# Mutating a minibinder against Rhodobacterales succinate dehydrogenase

Target, succinate dehydrogenase from Rhodobacterales (possibly a single domain of it): MRRVTLIIASLAALGACSELSAEGDRIARASAKGVVNGVVANQFPGMNVAPITDCIIDNAAISEVYMIAEAAVVGPTPATSQLILDIAQRPATVECAANTALDSVLLGVR

Starting binder, 79 residues: SPELEKAVRRAKGQARFARILAEFAKKTGSKKLAKKLKEVLKVLIEYYEKTIEEYGPDNEELKGYLAEAKATLEYLESN

Backbone model:
């Protein structure tokens, strides 16, 4: 009876680690968004680039998100910018941008 | 003029974005994207032409972005 209780407590600890990892991923994505938005805004001046930024984050591997998030703290480098541009060129990212950001181009015209 | 400066900055971003999407549409063979992008480019070209006529007949930057937009449209219209 006491040994079964200890096993149940161990399983609960594993669940807590999974929830912490998911929260860490959300924080990393939020931190990376600022860095990505700065890089994208430099490429497309005068546009609302938020939809393009979102497409890049959504199509980045989690390890890439963490690398970009680190740049929010330590400062972006040319390697940071190149990584973001590489993700931006992926077919899935461009398709996302085409579907979500094309209206941004139209809204900029009078 | 402040309006012309804003239009030039916006045209830079718009022309670049349209060109990237045009290259992607041709690479992937997406006729839906190409059609939608042609429609957007025609609107942008008309807007740039009117802006040049009204505010900036001597603005070489905006004329350059107009030429770029026209080239992108021609690229999409080619086979």
């Amino acid at each position: 009876m006491r040994r079964v209780t200890l096993i149940i407590a161990s399983l609960a600890a594993l669940g807590a680690c999974s929830e912490l990892s998911a929260e860490g991923d959300r924080i990393a994505r939020a931190s990376a968004k600022g860095v990505v938005n700065g890089v994208v805004a430099n490429q497309f001046p005068g546009m609302n680039v938020a939809p393009i930024t979102d497409c890049i984050i959504d199509n980045a591997a989690i390890s890439e998100v963490y690398m970009i998030a680190e740049a929010a703290v330590v400062g972006p480098t040319p390697a940071t910018s190149q990584l973001i541009l590489d993700i931006a060129q992926r077919p899935a990212t461009v398709e996302c941008a085409a579907n979500t950001a094309l209206d941004s181009v139209l809204l900029g015209v009078r | 003029s402040p309006e012309l400066e804003k239009a030039v900055r916006r045209a830079k971003g718009q022309a670049r974005f349209a060109r990237i999407l045009a290259e992607f549409a041709k690479k992937t063979g997406s006729k839906k994207l190409a059609k939608k992008l042609k429609e957007v480019l025609k609107v942008l070209i008309e807007y740039y032409e009117k802006t040049i006529e009204e505010y900036g007949p001597d603005n070489e930057e905006l004329k350059g972005y107009l030429a770029e937009a026209k080239a992108t449209l021609e690229y999409l219209e080619s086979n």

The site on the target combines a loop, Phe44 to Met47, with a largely hydrophobic helical surface that includes Val94, Ala98, Leu102, Val105 and Val109. The binder's first helix lies across both, while its second follows the target from Ala98 to Val109. Every structure and reported effect here comes from computational prediction, not measurement.

## 1. Phenylalanine 24 to leucine

This mutation is predicted to destabilize the complex. In the starting binder, Phe24 on helix 1 rests against the target's Pro91, Val94 and Glu95. Leucine is still hydrophobic but may cover that patch less well, although the variant has no reliable pose in which to check.

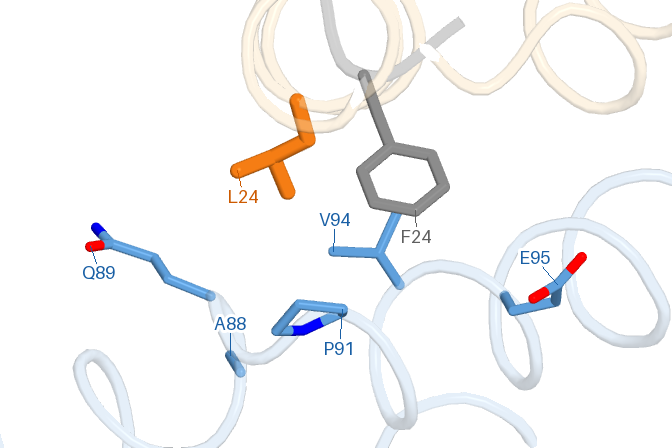
Phe24 to leucine near target Pro91, Val94 and Glu95, with the old side chain gray, the new one orange and target residues blue. Only one of the repeated predictions is pictured each time, with dashes for its possible hydrogen bonds; some don't hold up in repeat predictions, and the text doesn't count them.

## 2. Glycine 13 to alanine, arginine 16 to phenylalanine

The pair ranks far worse, and its placement is uncertain. Gly13 on helix 1 only grazes the target's Phe44, Pro45 and Met47, while Arg16 hydrogen-bonds to the side chain and backbone of target Gln43 and leans on Phe44. Phenylalanine cannot make those bonds, and alanine may crowd the loop, so either could be responsible.

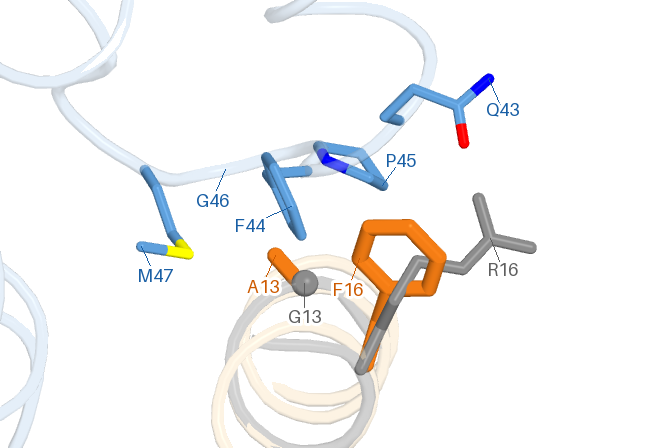
Gly13 to alanine and Arg16 to phenylalanine, overlaid on the earlier pose beside target Gln43 to Met47.

## 3. Phenylalanine 17 to tyrosine, tyrosine 47 to phenylalanine

The modelled interface deteriorates sharply. The binder's Phe17 fills a hydrophobic pocket formed by the target's Phe44, Met47, Ile52, Ala101, Leu102 and Val105, and its Tyr47, on helix 2, touches target Val109. Burying a hydroxyl in the pocket is plausibly costly, but two mutations and no dependable pose leave the cause open.

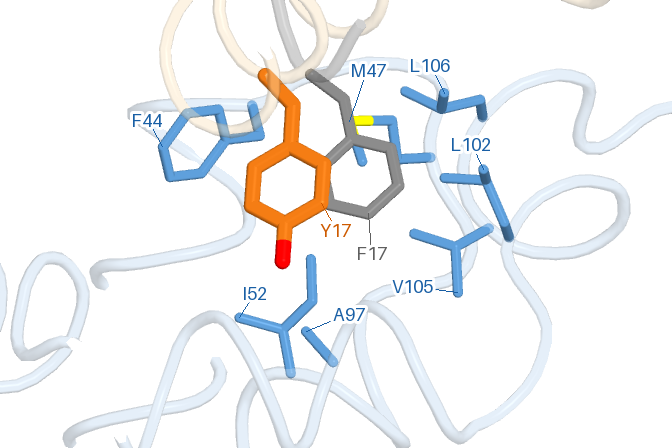
Phe17 to tyrosine among target Phe44, Met47, Ile52, Leu102 and Val105.

## 4. Glycine 13 to valine

This variant ranks far worse, with no clear binding mode. Here the mutation stands alone, so position 13 matters despite its faint contacts. Glycine probably lets helix 1 approach the target loop more closely than a branched side chain allows, which would also fit the alanine result.

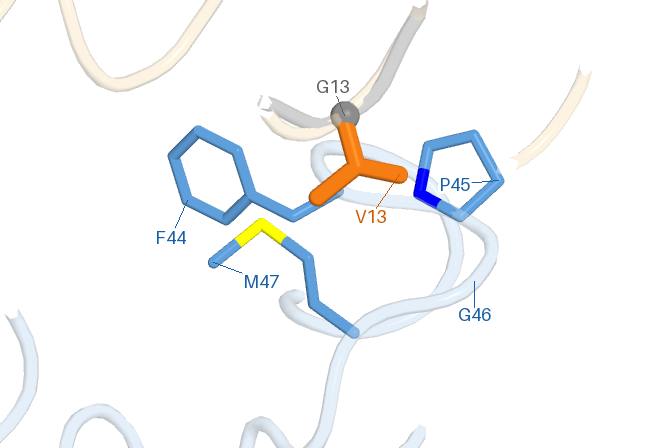
Gly13 to valine, superimposed on the earlier pose next to target Phe44 to Met47.

## 5. Lysine 12 to arginine

Although the charge is preserved, the variant ranks worse. Lys12 lies against the target's Pro45, which arginine hardly reaches. Elsewhere, the binder's Arg10 loses its hold on target Gly108, and its Phe17 trades target Ala101 for Leu106. New links appear, from binder Gln14 to the backbone of target Leu106 and from binder Lys36 to target Asp103, but apparently do not compensate.

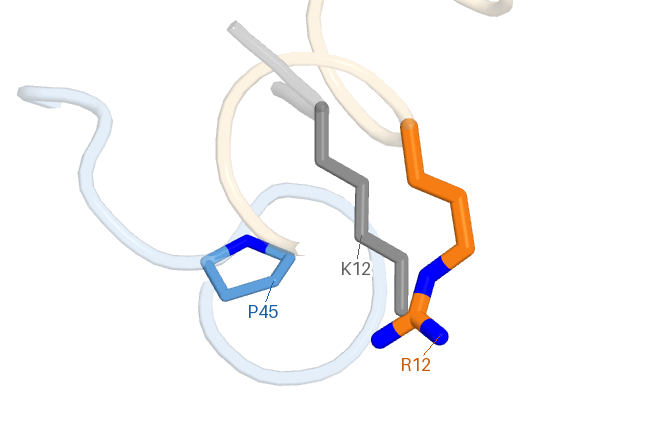
Lys12 to arginine beside target Pro45.

## 6. Phenylalanine 17 to tyrosine, valine 40 to isoleucine

These mutations are predicted to destabilize the complex, and the pose is unresolved. Val40 on helix 2 sits against the target's Val105 and Leu106, where isoleucine would need room for another carbon. Tyrosine in the hydrophobic pocket is shared with variant 3, which makes it a suspect without clearing isoleucine.

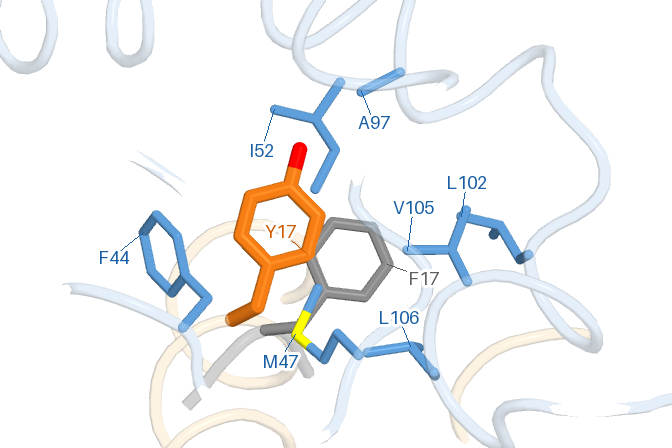
Phe17 to tyrosine, shown with target Phe44, Met47, Ile52, Ala97 and Val105.

## 7. Leucine 44 to valine

The modelled interface improves, and this variant becomes the current lead. The binder's Leu44, on helix 2, presses on the target's Val105 and Val109, whereas valine only brushes them. A salt bridge also forms between binder Lys36 and target Asp103. The shorter side chain may let the helix settle more comfortably. The bridge is not a full explanation, since variant 5 has it too.

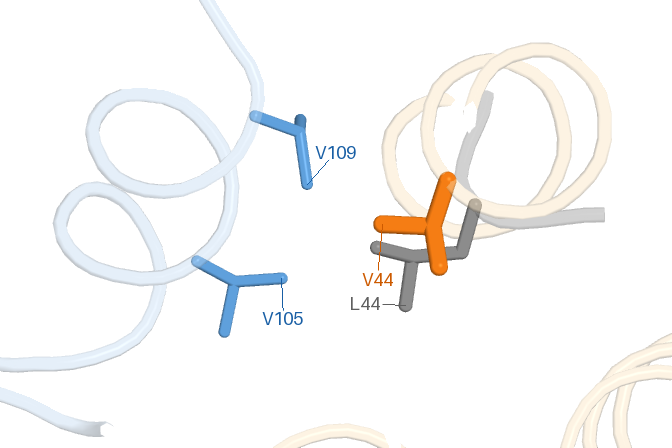
Leu44 to valine opposite target Val105 and Val109.

## 8. Glutamine 14 to phenylalanine, valine 40 to tyrosine

Against the current lead, this pair ranks worse. Phe14 keeps glutamine's contacts with the target's Met47 and Val105 and adds Val109, but gives up a hydrogen bond to the Val105 backbone. Val40 nestles among target Leu102, Val105 and Leu106, while tyrosine merely skims Leu102. The binder's Arg10, Lys12 and Phe17 also lose contacts, suggesting that one or both rings disturb the fit.

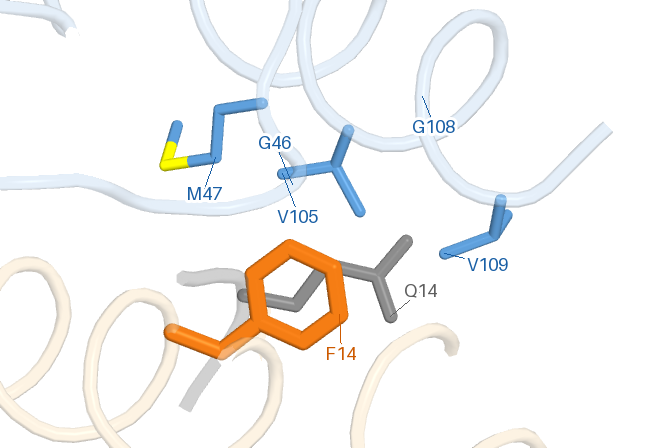
Gln14 to phenylalanine near target Met47, Val105 and Val109.

## 9. Arginine 10 to glutamate, phenylalanine 24 to asparagine

The predicted destabilization is large, and no trustworthy pose emerges. Arg10 donates a hydrogen bond to the backbone of target Gly108, something negatively charged glutamate cannot do. Further along helix 1, asparagine removes the ring that covers target Pro91 and Val94. The two effects cannot be separated here.

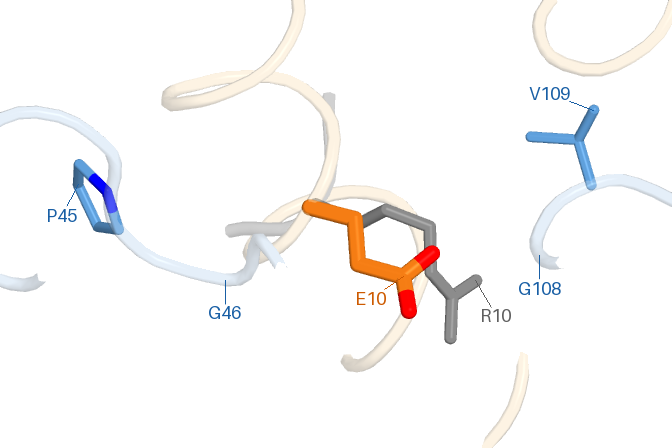
Arg10 to glutamate near target Pro45, Gly46, Gly108 and Val109.

## 10. Alanine 18 to leucine, lysine 36 to arginine

This variant ranks far better and takes over as the current lead, keeping Val44. Ala18 on helix 1 has no consistent target contact, but leucine reaches the target's Val105. On helix 2, Arg36 retains lysine's salt bridge to target Asp103 while dropping its contact with Leu102, and the binder's Val44 now sits firmly on target Val109. Extra hydrophobic burial and arginine's ability to make paired hydrogen bonds to a carboxylate could both contribute.

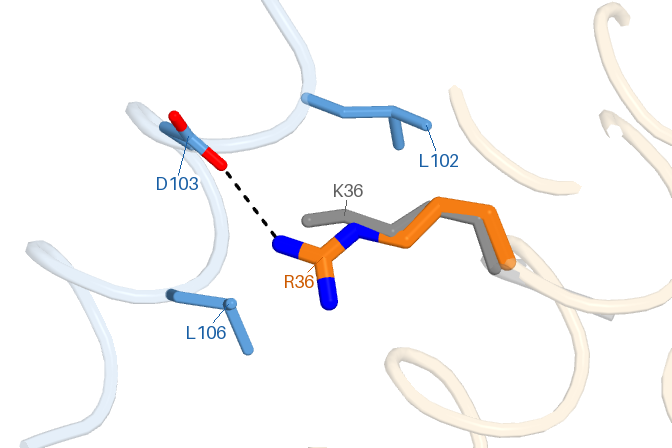
Lys36 to arginine with target Leu102, Asp103 and Leu106.

## 11. Isoleucine 20 to tyrosine, phenylalanine 24 to asparagine

Together these are predicted to stabilize the complex, and both join the current lead. Ile20 touches only the target's Phe44. Tyrosine extends to Ala88, Gln89 and Val94 as well, and hydrogen-bonds to the Ala88 backbone. One helical turn away, Asn24 gives up phenylalanine's contacts with target Pro91 and Glu95, keeps Val94 and hydrogen-bonds to Gln89.

The binder's Thr28 now meets target Pro91, and its Arg16 exchanges the target's Gln43 side chain for the Asn42 backbone. Tyr20 may take over the role of the ring at 24, which would explain why a smaller residue works there now. Neither mutation is tested alone.

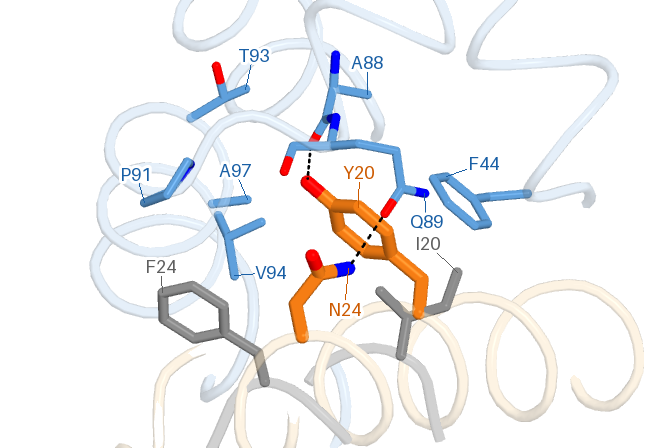
Ile20 to tyrosine and Phe24 to asparagine against target Phe44, Ala88, Gln89, Pro91 and Val94.

## 12. Lysine 12 to arginine, tyrosine 20 to lysine

The modelled interface deteriorates relative to the current lead. Arg12 maintains the contact with target Pro45, but Lys20 scarcely touches target Phe44 and loses tyrosine's other partners. The binder's Gln14 also comes away from target Met47 and Val105. A flexible, charged chain seems a poor substitute for the ring, though Arg12 is unfavorable by itself in variant 5 and may share the blame.

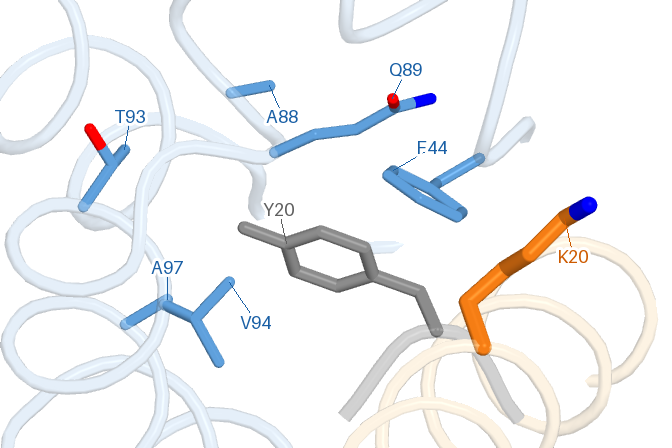
Tyr20 to lysine near target Phe44, Ala88, Gln89 and Val94.

## 13. Arginine 10 to tryptophan, phenylalanine 17 to tyrosine

This combination ranks far worse. Trp10 lies on the target's Gly108 and Val109 but lacks arginine's hydrogen bond to the Gly108 backbone. Tyr17 stays in the pocket and even hydrogen-bonds to the backbone of target Ala97 and Leu102. The contacts alone do not explain so large a drop. The new bonds may fail to repay the cost of stripping water from the hydroxyl, or the loss of Arg10 may dominate.

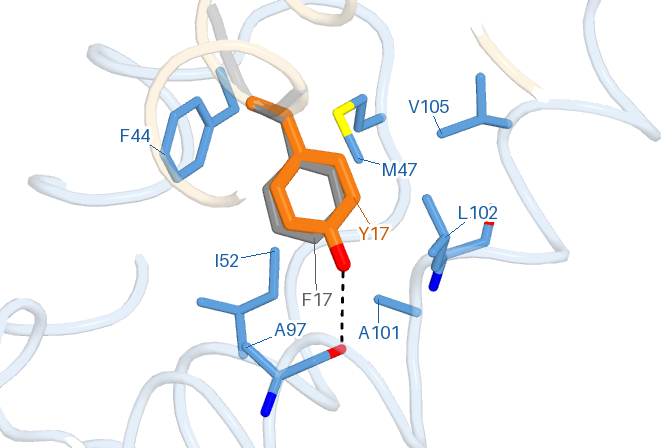
Phe17 to tyrosine surrounded by target Phe44, Met47, Ile52, Ala97, Ala101 and Leu102.

## 14. Arginine 10 to tyrosine, leucine 18 to phenylalanine

The variant is predicted to destabilize the complex. Tyr10 leaves the target's Gly108 for Gly46, losing the backbone hydrogen bond. Phe18 engages target Leu102 and Val105, which Leu18 touches only lightly in the current lead. However, the binder's Gln14 and Phe17 both lose Val105, and its Leu33 loses target Ala98. The larger ring may be displacing its neighbors rather than adding to them.

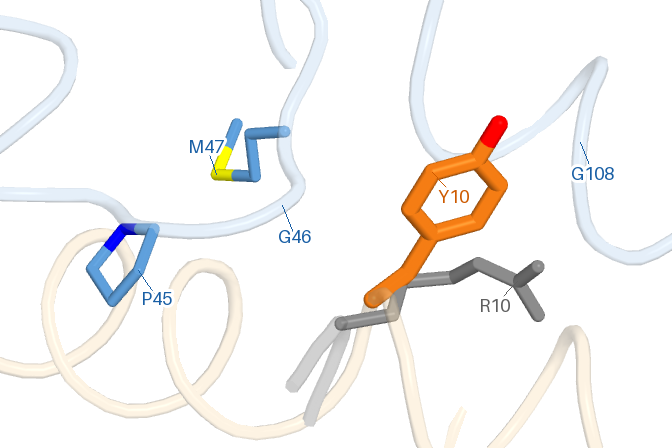
Arg10 to tyrosine near target Gly46, Met47 and Gly108.

## 15. Arginine 10 to tryptophan, phenylalanine 17 to leucine

The modelled interface deteriorates severely. The binder shifts position, and Trp10 moves onto the target's Val105 and Val109. Leu17 keeps target Met47, Ile52 and Ala101 but no longer reaches Phe44, Ala97 or Val105, suggesting an underfilled pocket. The backbone hydrogen bond between binder Gly13 and target Pro45 also disappears. Trp10 is common to this variant and variant 13, so leucine's share is uncertain.

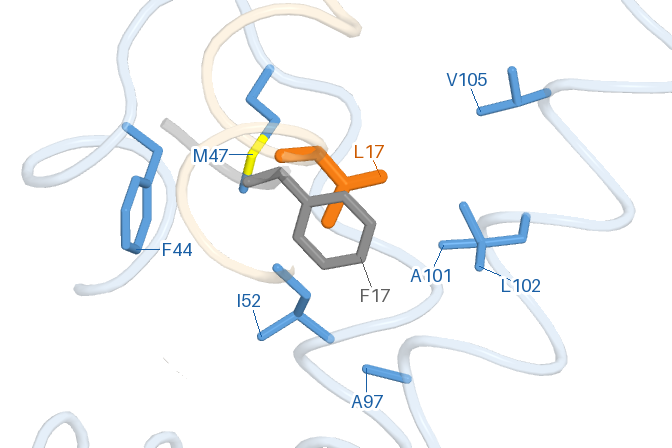
Phe17 to leucine among target Phe44, Met47, Ile52, Ala101 and Val105.

## 16. Arginine 9 to leucine, tyrosine 47 to phenylalanine

The pair ranks about the same, and the current lead is retained. Leu9 touches target Pro45 just as arginine does, and the binder's Phe47 preserves the contact with target Val109. These contacts seem to need neither the charge nor the hydroxyl, which points toward Tyr17 as the problem in variant 3.

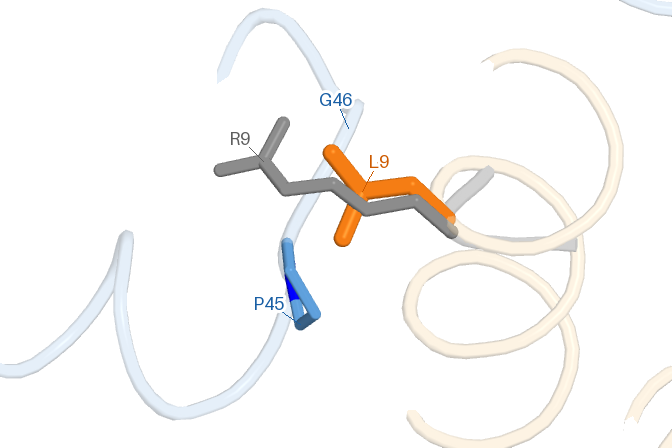
Arg9 to leucine beside target Pro45 and Gly46.

## What this target wants from a binder

The best design is variant 11, which carries Leu18, Tyr20, Asn24, Arg36 and Val44. It ranks far better than the start and has a confidently predicted interface.

Final binder: SPELEKAVRRAKGQARFLRYLAENAKKTGSKKLAKRLKEVLKVVIEYYEKTIEEYGPDNEELKGYLAEAKATLEYLESN

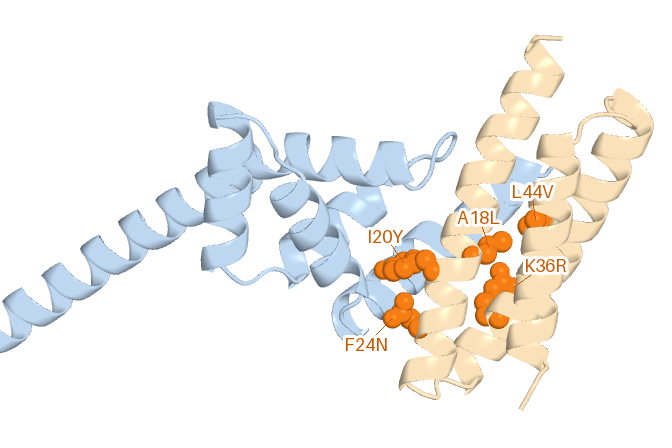
The final complex, with the target pale blue, the binder pale orange and side chains that differ from the start as orange spheres.

On helix 1, the predictions favor phenylalanine at 17 for the central hydrophobic pocket, glycine at 13 and lysine at 12 against the target loop, and hydrogen-bond donors at Arg10 and Arg16 for the target's backbone. Tyr20 and Asn24 work as a pair around target Ala88, Gln89 and Val94, combining ring packing with polar contacts.

On helix 2, they favor compact hydrophobic residues, Val40 and Val44, along the target's Leu102 to Val109 surface. Arg36 pairs with target Asp103, and shares credit with Leu18 on helix 1 for the largest predicted gain. Binder positions 9 and 47 appear tolerant.

The predictions argue against adding bulk at 13, putting arginine at 12, or shrinking Phe24 without a ring at 20. Every variant replacing Arg10, Phe17 or Val40 also ranks worse, though always with a second mutation present. Extra rings or hydrogen bonds are no guarantee of a better modelled interface, particularly when existing contacts are lost to make them.